Target, a DUF4375 domain-containing protein from Campylobacter: MTDLKIEKNFLPWIYYWIKEASDIKQQKMHWLNEDNIDGGVSSYVELMCSLFDDLNFDDFVENTVSTLGFSDELINSLHDFRDELRNYIAEDDNDDEAIIKDPNWQIVVKKAQNVIVTWNKYKQVSKNNQNLQ

Starting minibinder, 88 residues: MKFYKPYSKGFSNKDLRVLKKVLTSLRRIKRSFPVKNNLKRYILKQYYKEFAAKLLRLFRKNGGSLSRYFSDAEYIFRDFRKKLKELQ

Folding the sequences together gives this model.
């Protein structure tokens, strides 16, 4: 019960960090300080540590996600993104410009985009089903 | 996530690299105290956010004086280690 309350607290932050992984413009803005209109500061290290250390993302994908009523499509997209993100090797994890330019990172970004699209589709379908009832 | 006010938007890439190295050091300290349960992960996340905010405010305060910044940052790192030890 206490663990479930904490896990529900993590969910909006998990979405936030996947959104950052999906958005090269946001990464350039916050990681490289390019056209940084809101003054935010982030990095590849912050993204990785936030998901895997702070938010227990492996456990979320393996265990928690099955308790949330997500579609199979969304669950599969989360597994696919987590696996790609875990397998990505940054030659220098403090060189955010090199990471953003790395074609292998672009693969991670595309899989994050698929999660966001699928998640947003799931939310819209759930809202419509509530309206029909 | 911590946002600077518009006054601070003029950070150079050199300044950003210094700040990211300092925040990476804070992350490495945090990783040296691993935790097993989500309640402790939540508490450590709040401590990290608090101390990261202190380091960011200190960075603004010290302007271009990196020597003064690193000297003062050592107290923040020390206090962070103390908080993490107390949680164990």
């Amino acid at each position: 019960m206490t663990d479930l309350k904490i896990e529900k607290n993590f969910l909006p932050w998990i979405y936030y960090w996947i959104k950052e992984a999906s958005d090269i413009k946001q990464q350039k803005m916050h990681w490289l300080n390019e056209d940084n209109i809101d003054g935010g500061v982030s990095s590849y290290v912050e993204l990785m540590c936030s998901l895997f250390d702070d938010l227990n993302f492996d456990d979320f994908v393996e265990n928690t996600v099955s308790t949330l009523g997500f579609s199979d499509e969304l669950i599969n997209s989360l597994h696919d993104f987590r696996d790609e993100l875990r397998n990505y090797i940054a030659e220098d994890d403090n060189d955010d410009e090199a990471i953003i330019k790395d074609p292998n990172w672009q693969i991670v970004v595309k899989k994050a985009q698929n999660v966001i699209v699928t998640w947003n589709k799931y939310k819209q379908v759930s809202k419509n089903n509530q309206n029909l009832q | 996530m911590k946002f600077y006010k518009p006054y601070s938007k003029g950070f150079s890439n050199k300044d950003l690299r210094v700040l990211k190295k300092v925040l990476t050091s804070l992350r490495r300290i945090k990783r040296s105290f691993p935790v097993k349960n989500n309640l402790k992960r939540y508490i450590l996340k709040q401590y990290y956010k608090e101390f990261a905010a202190k380091l960011l405010r200190l960075f603004r305060k010290n302007g271009g004086s990196l020597s003064r910044y690193f000297s003062d940052a050592e107290y923040i790192f020390r206090d962070f280690r103390k908080k993490l030890k107390e949680l164990q």

The target site combines acidic helical residues (Glu46, Asp53, Asp54), a hydrophobic surface (Ile6, Phe10, Trp13, Tyr16) and a loop carrying Asn33, Gly39 and Val41. The binder meets it with an N-terminal loop and two helices. All structures and binding changes here are computed, and none has been confirmed by measurement. Each design mutates the parent sequence, the best binder so far.

Problem. Does M1P+S8G+K45M undermine the starting design's hold on the target?

Solution. No, it is predicted to build on it, and becomes the parent sequence. In helix 2, Met45 trades lysine's contact with target Asp54 for target Phe10 and Leu55, natural partners for a nonpolar chain. In the loop, Pro1 moves from target Tyr16 to Pro12 and Trp13, and Gly8 gains a backbone hydrogen bond with target Gly39. The pose also shifts, so no single mutation can take the credit.

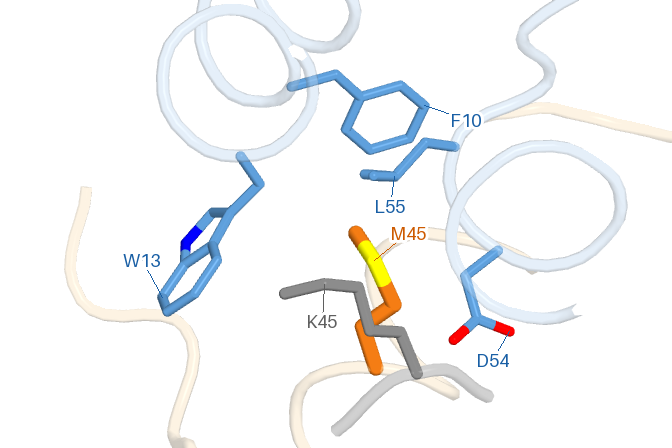
K45M beside target Phe10, Trp13, Asp54 and Leu55, with the old side chain gray, the new one orange and the target blue. Throughout, dashed lines are the polar contacts of just the one model drawn; a bond that most other predictions lack is treated as absent in the text.

Problem. Would Y7F+N13K+F51Y make a stronger or a weaker candidate?

Solution. Weaker, the prediction suggests. Loop residue 7 leaves target Gly39 and Gly40 for Val41, Lys13 in helix 1 gains a salt bridge with target Glu97, and position 51 stays out of steady contact. The binder shifts and loses the Gly8 backbone bond and Phe3's contact with target Trp13, which may outweigh the new charge pair.

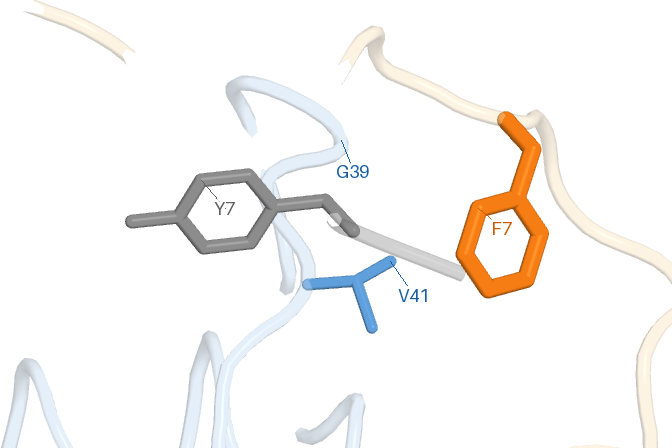
Y7F near target Gly39 and Val41, with the old binder laid onto the new pose.

Problem. Does K30L represent an improvement in binding?

Solution. No, a large regression is predicted. Lys30 in helix 1 forms a salt bridge with target Asp54, which leucine cannot do. The mutant's placement is too uncertain to read new contacts from, but the lost charge is a plausible cause.

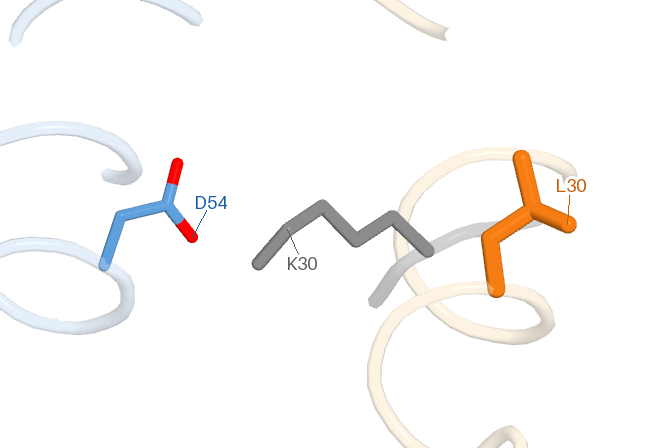
K30L with target Asp54.

Problem. Is L19M+L23P a favourable change for binding?

Solution. No, it is modelled as strongly unfavourable. Both helix 1 leucines rest against target Val41, whereas Met19 only grazes it and Pro23 just brushes target Glu46. Proline also lacks the backbone NH that a helix needs, so distortion may compound the lost packing.

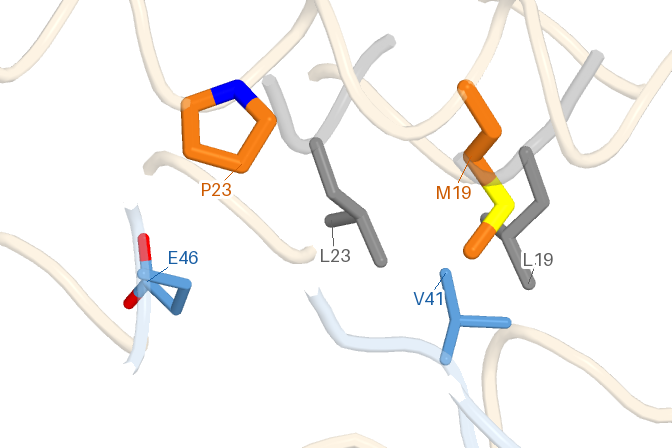
L19M+L23P with target Val41 and Glu46.

Problem. Compared with the parent sequence, does K9S+R41Y bind better?

Solution. No, predicted binding declines sharply. Loop position 9 hardly reaches the target with either side chain. Arg41 in helix 2, however, hydrogen-bonds to the backbone of target Asp53 and lies against Asp54 and Asn56. Tyr41 keeps none of this and the pose shifts, making it the likelier culprit.

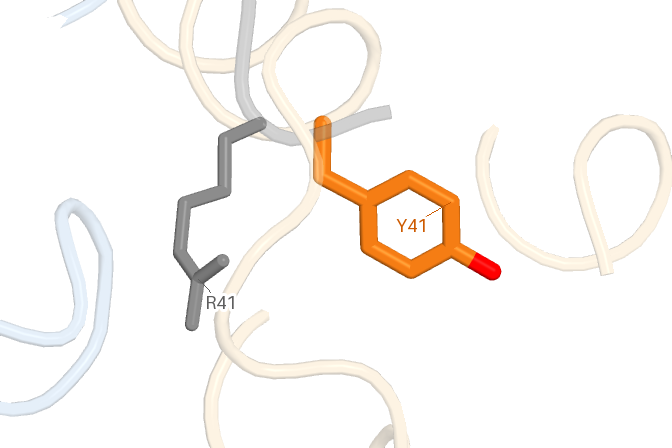
R41Y, with the old binder laid onto the new pose and no target residue close enough to draw.

Problem. What does R17H+R27E+L39F do to affinity?

Solution. It greatly lowers predicted affinity. Arg27 in helix 1 forms salt bridges with target Glu46 and Asp54 and a hydrogen bond with Ser50. Glu27 instead puts a negative charge beside both acids, and binder Tyr48 loses its bond to Glu46. Position 17 remains marginal and Phe39 still meets target Ile6, so repulsion is the most likely explanation.

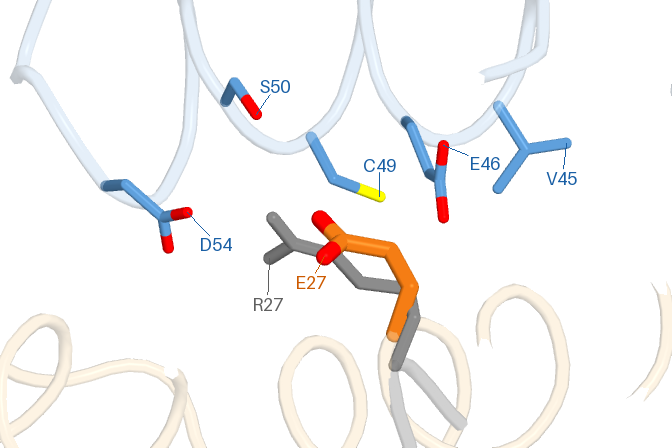
R27E among target Glu46, Cys49, Ser50 and Asp54.

Problem. Does Y7F alone undermine what the parent sequence does well?

Solution. Yes, it is predicted to weaken binding. Tyr7 lies against target Gly39 and Gly40, while Phe7 scarcely reaches Gly39. The hydroxyl may help seat the ring on this loop in the current parent, although no hydrogen bond from it is evident.

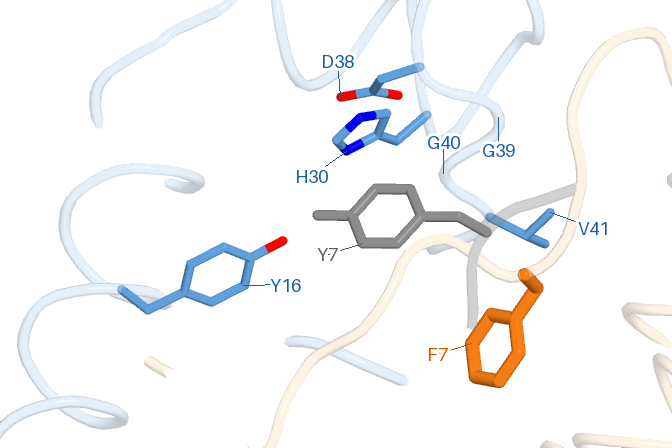
Y7F near target Asp38, Gly39, Gly40 and Val41.

Problem. Would P1G+R31W be a stronger or a weaker candidate?

Solution. Weaker, by prediction. Gly1 has no ring to lay against target Pro12 and Trp13. In helix 1, Trp31 only skims target Cys49, where arginine fitted closely. The pose shifts and the Gly8 backbone bond disappears, and either mutation could be responsible.

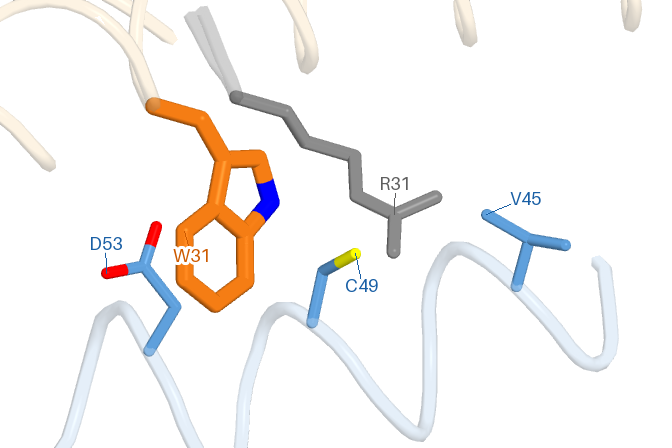
R31W near target Val45, Cys49 and Asp53.

Problem. Is P1D+N38L+R41P an improvement in binding?

Solution. No, it is computed to be a major regression. Asp1 makes little contact with target Trp13. Leu38 gives up asparagine's hydrogen bonds to target Glu7 and Asn56, and Pro41 loses all of arginine's contacts. Neighbouring Leu39 and Tyr42 also let go of target Ile6 and Phe10, as might happen if proline disturbs helix 2.

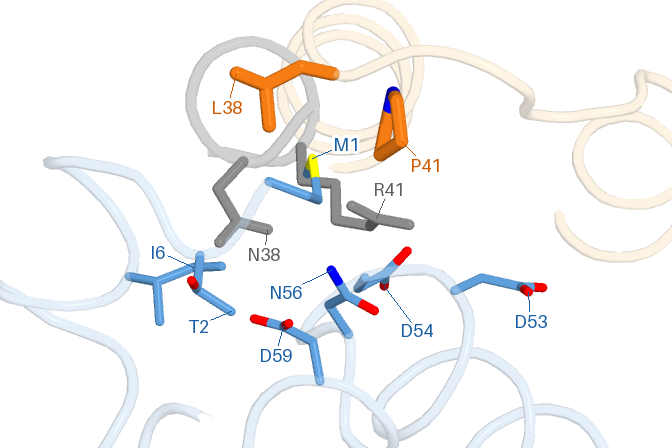
R41P and N38L near target Ile6, Asp53, Asp54 and Asn56.

Problem. Is Y7L+L19K+N38L favourable for binding?

Solution. No, the prediction is heavily unfavourable. Leu7 largely withdraws from the target's glycine pair. Lys19 still meets target Val41, but brings a charge to a nonpolar contact. Leu38 finds target Ile6 at the cost of both hydrogen bonds. Each is a plausible liability, and their shares cannot be separated.

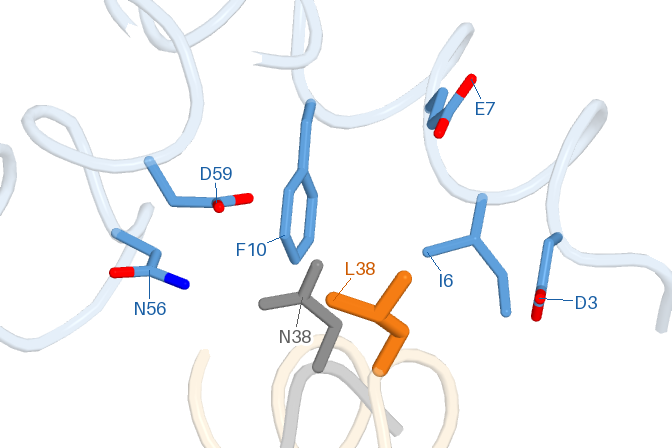
N38L near target Ile6, Glu7, Phe10 and Asn56.

Problem. Does Y4F+Y48I improve on the binding of the parent sequence?

Solution. No, modelled binding falls steeply. Phe4 gains a backbone hydrogen bond with target Val41. In helix 2, however, Tyr48 both touches and hydrogen-bonds to target Glu46, and the shorter, nonpolar isoleucine does neither. The shifted pose also breaks Arg27's bond to target Ser50 and Gly8's to target Gly39, so the losses seem to dominate.

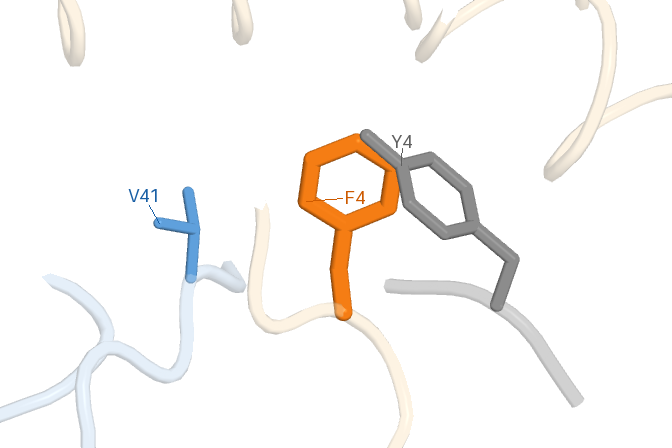
Y4F beside target Val41, with the old binder laid onto the new pose.

Problem. How does F3M+K5A affect affinity?

Solution. It lowers the expected affinity. Met3 keeps the loop's contact with target Trp13 and adds Tyr16. Ala5 is too short to replace lysine's hydrogen bond to target Tyr16 or its salt bridge with Glu20, which probably accounts for the decline.

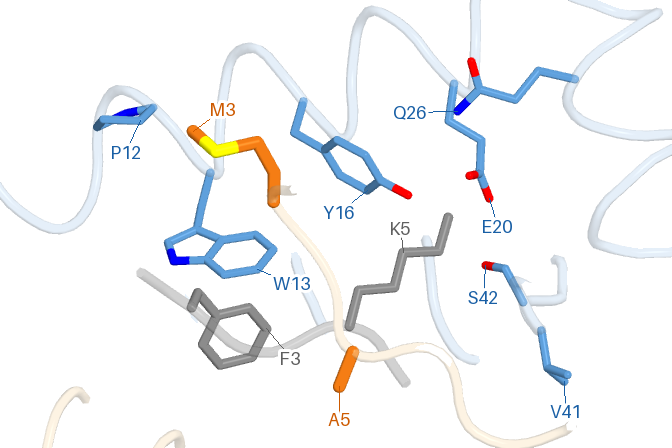
K5A and F3M near target Trp13, Tyr16 and Glu20.

Problem. Does R41K undermine the parent's interaction with the target?

Solution. Yes, in the prediction it does. Lysine retains the charge, the bond to target Asp53's backbone and the contact with Asn56, but no longer lies against Asp54. Arginine's longer reach and broad guanidinium group appear to matter beyond charge alone.

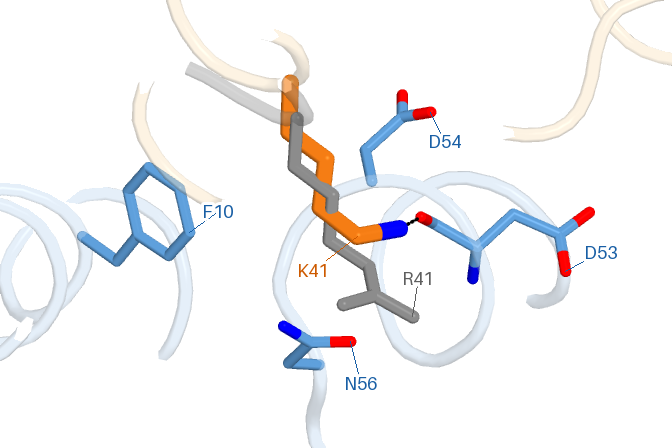
R41K with target Phe10, Asp53, Asp54 and Asn56.

Problem. Would L16F give a stronger or a weaker candidate?

Solution. Stronger, as modelled, and it becomes the parent sequence. Leu16 in helix 1 touches target Asn33, Asn36 and Gly39. Phe16 spreads across target His30, Trp31, Leu32, Asn33 and Val41, and the backbone of binder Phe11 gains a hydrogen bond to Asn33. The larger ring seems to fill this partly hydrophobic niche better, even though binder Leu19 loses contact with Val41.

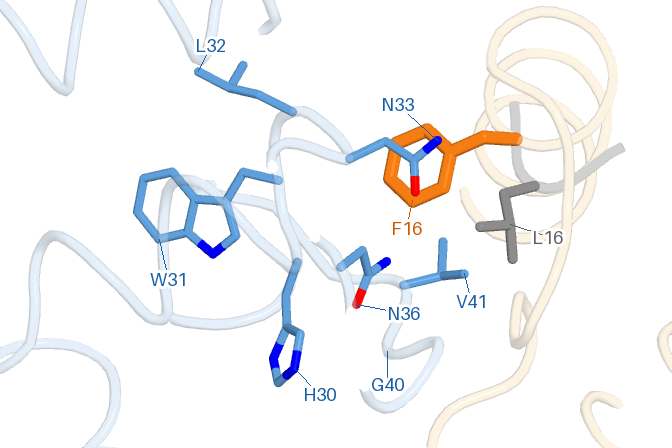
L16F among target His30, Trp31, Leu32, Asn33 and Val41.

Problem. On this new parent, does K30L represent an improvement?

Solution. No, the predicted regression is again large. Leu30 makes no lasting contact in place of the salt bridge to target Asp54, and binder Arg41 slips off target Asn56. The same result on two parents supports a need for positive charge here.

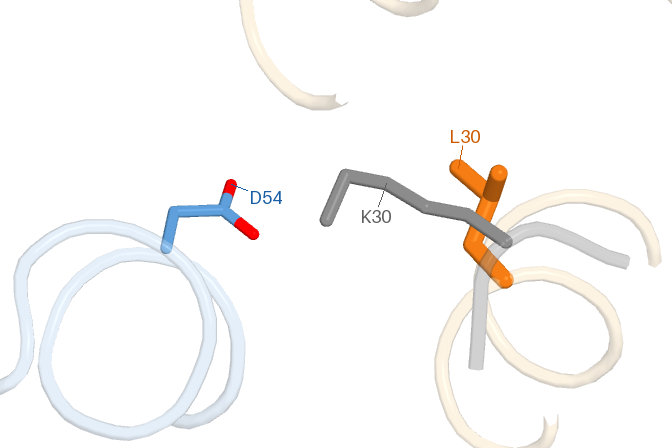
K30L and target Asp54.

Problem. Is N13A a favourable change?

Solution. It is predicted to be neutral, and the parent sequence stays. Alanine removes a hydrogen bond from helix 1 to target Asn33. That bond apparently adds little, perhaps because water can satisfy the same groups.

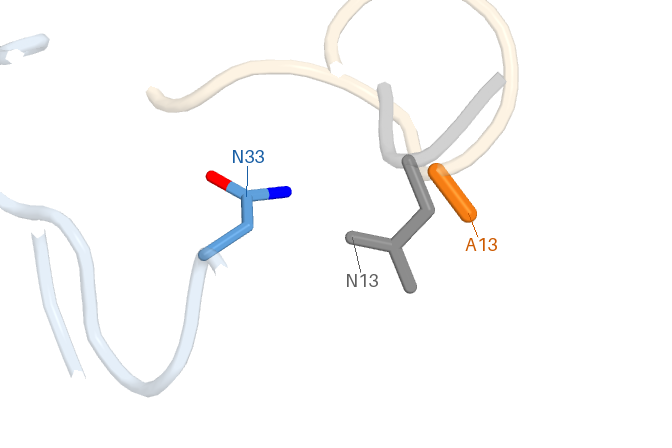
N13A beside target Asn33.

Problem. Compared with the parent sequence, does K2F+Y7F bind better?

Solution. Yes, predicted binding improves, and both mutations are kept. Lys2 only grazes target Trp13, whereas Phe2 forms a backbone hydrogen bond with target Val41. Nearby, Pro1 gains target Tyr16 and Trp17 and Phe3 gains target His30, although Arg31 loses a salt bridge with target Asp53. Tyr7 has no steady contact in this parent, which may explain why the previously costly Y7F is now accommodated. Better seating of the loop is a plausible reason for the gain, but K2F is never tested alone.

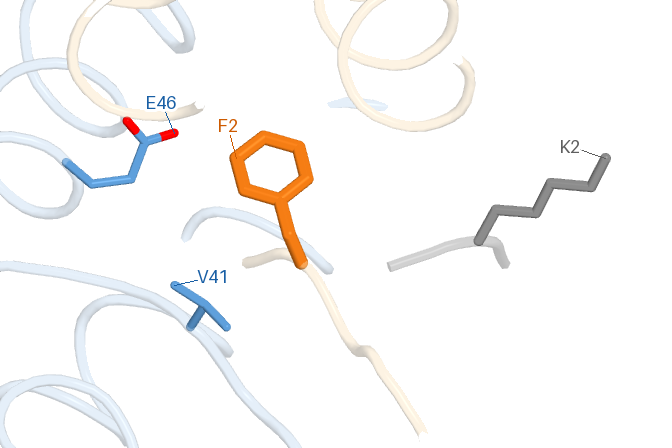
K2F near target Val41 and Glu46, with the old binder laid onto the new pose.

The best design carries M1P+K2F+Y7F+S8G+L16F+K45M. It has a confidently modelled interface and is predicted to bind far better than the start.

Final sequence: PFFYKPFGKGFSNKDFRVLKKVLTSLRRIKRSFPVKNNLKRYILMQYYKEFAAKLLRLFRKNGGSLSRYFSDAEYIFRDFRKKLKELQ

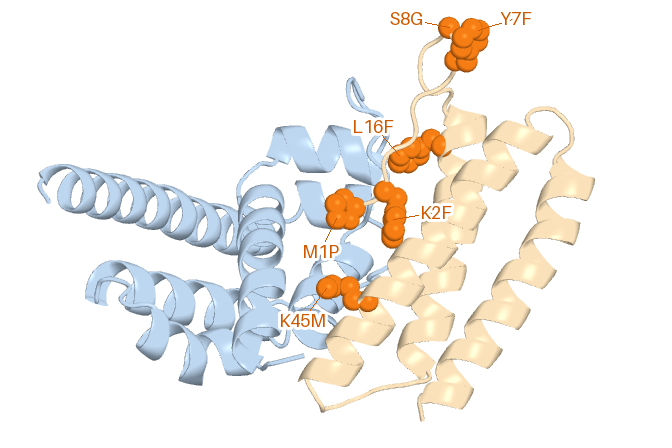
The final complex, with the target pale blue, the binder pale orange and the side chains that differ from the start as orange spheres.

The predictions favour a binder that meets the target's acidic patch with positive side chains: Arg27 against Glu46 and Asp54, Lys30 against Asp54, and arginine rather than lysine at position 41 beside Asp53. They also favour hydrogen-bonding residues at Tyr48 and Asn38, facing target Glu46 and Asn56, though these are only changed alongside other mutations.

Elsewhere, the preference is for close packing. The clearest case is an aromatic ring at binder position 16, against target His30 to Asn33 and Val41. The best design also sets Leu23 on target Val41, Met45 on target Phe10 and Leu55, and Pro1 on target Trp13, while its loop backbone pairs with target Gly39 and Val41. Binder position 13 tolerates alanine, and the preference at position 7 appears to depend on how the loop sits. The predictions argue against removing or reversing the positive charges that face the acids, putting proline into either contacting helix, and giving up polar contacts for nonpolar side chains that find little to touch.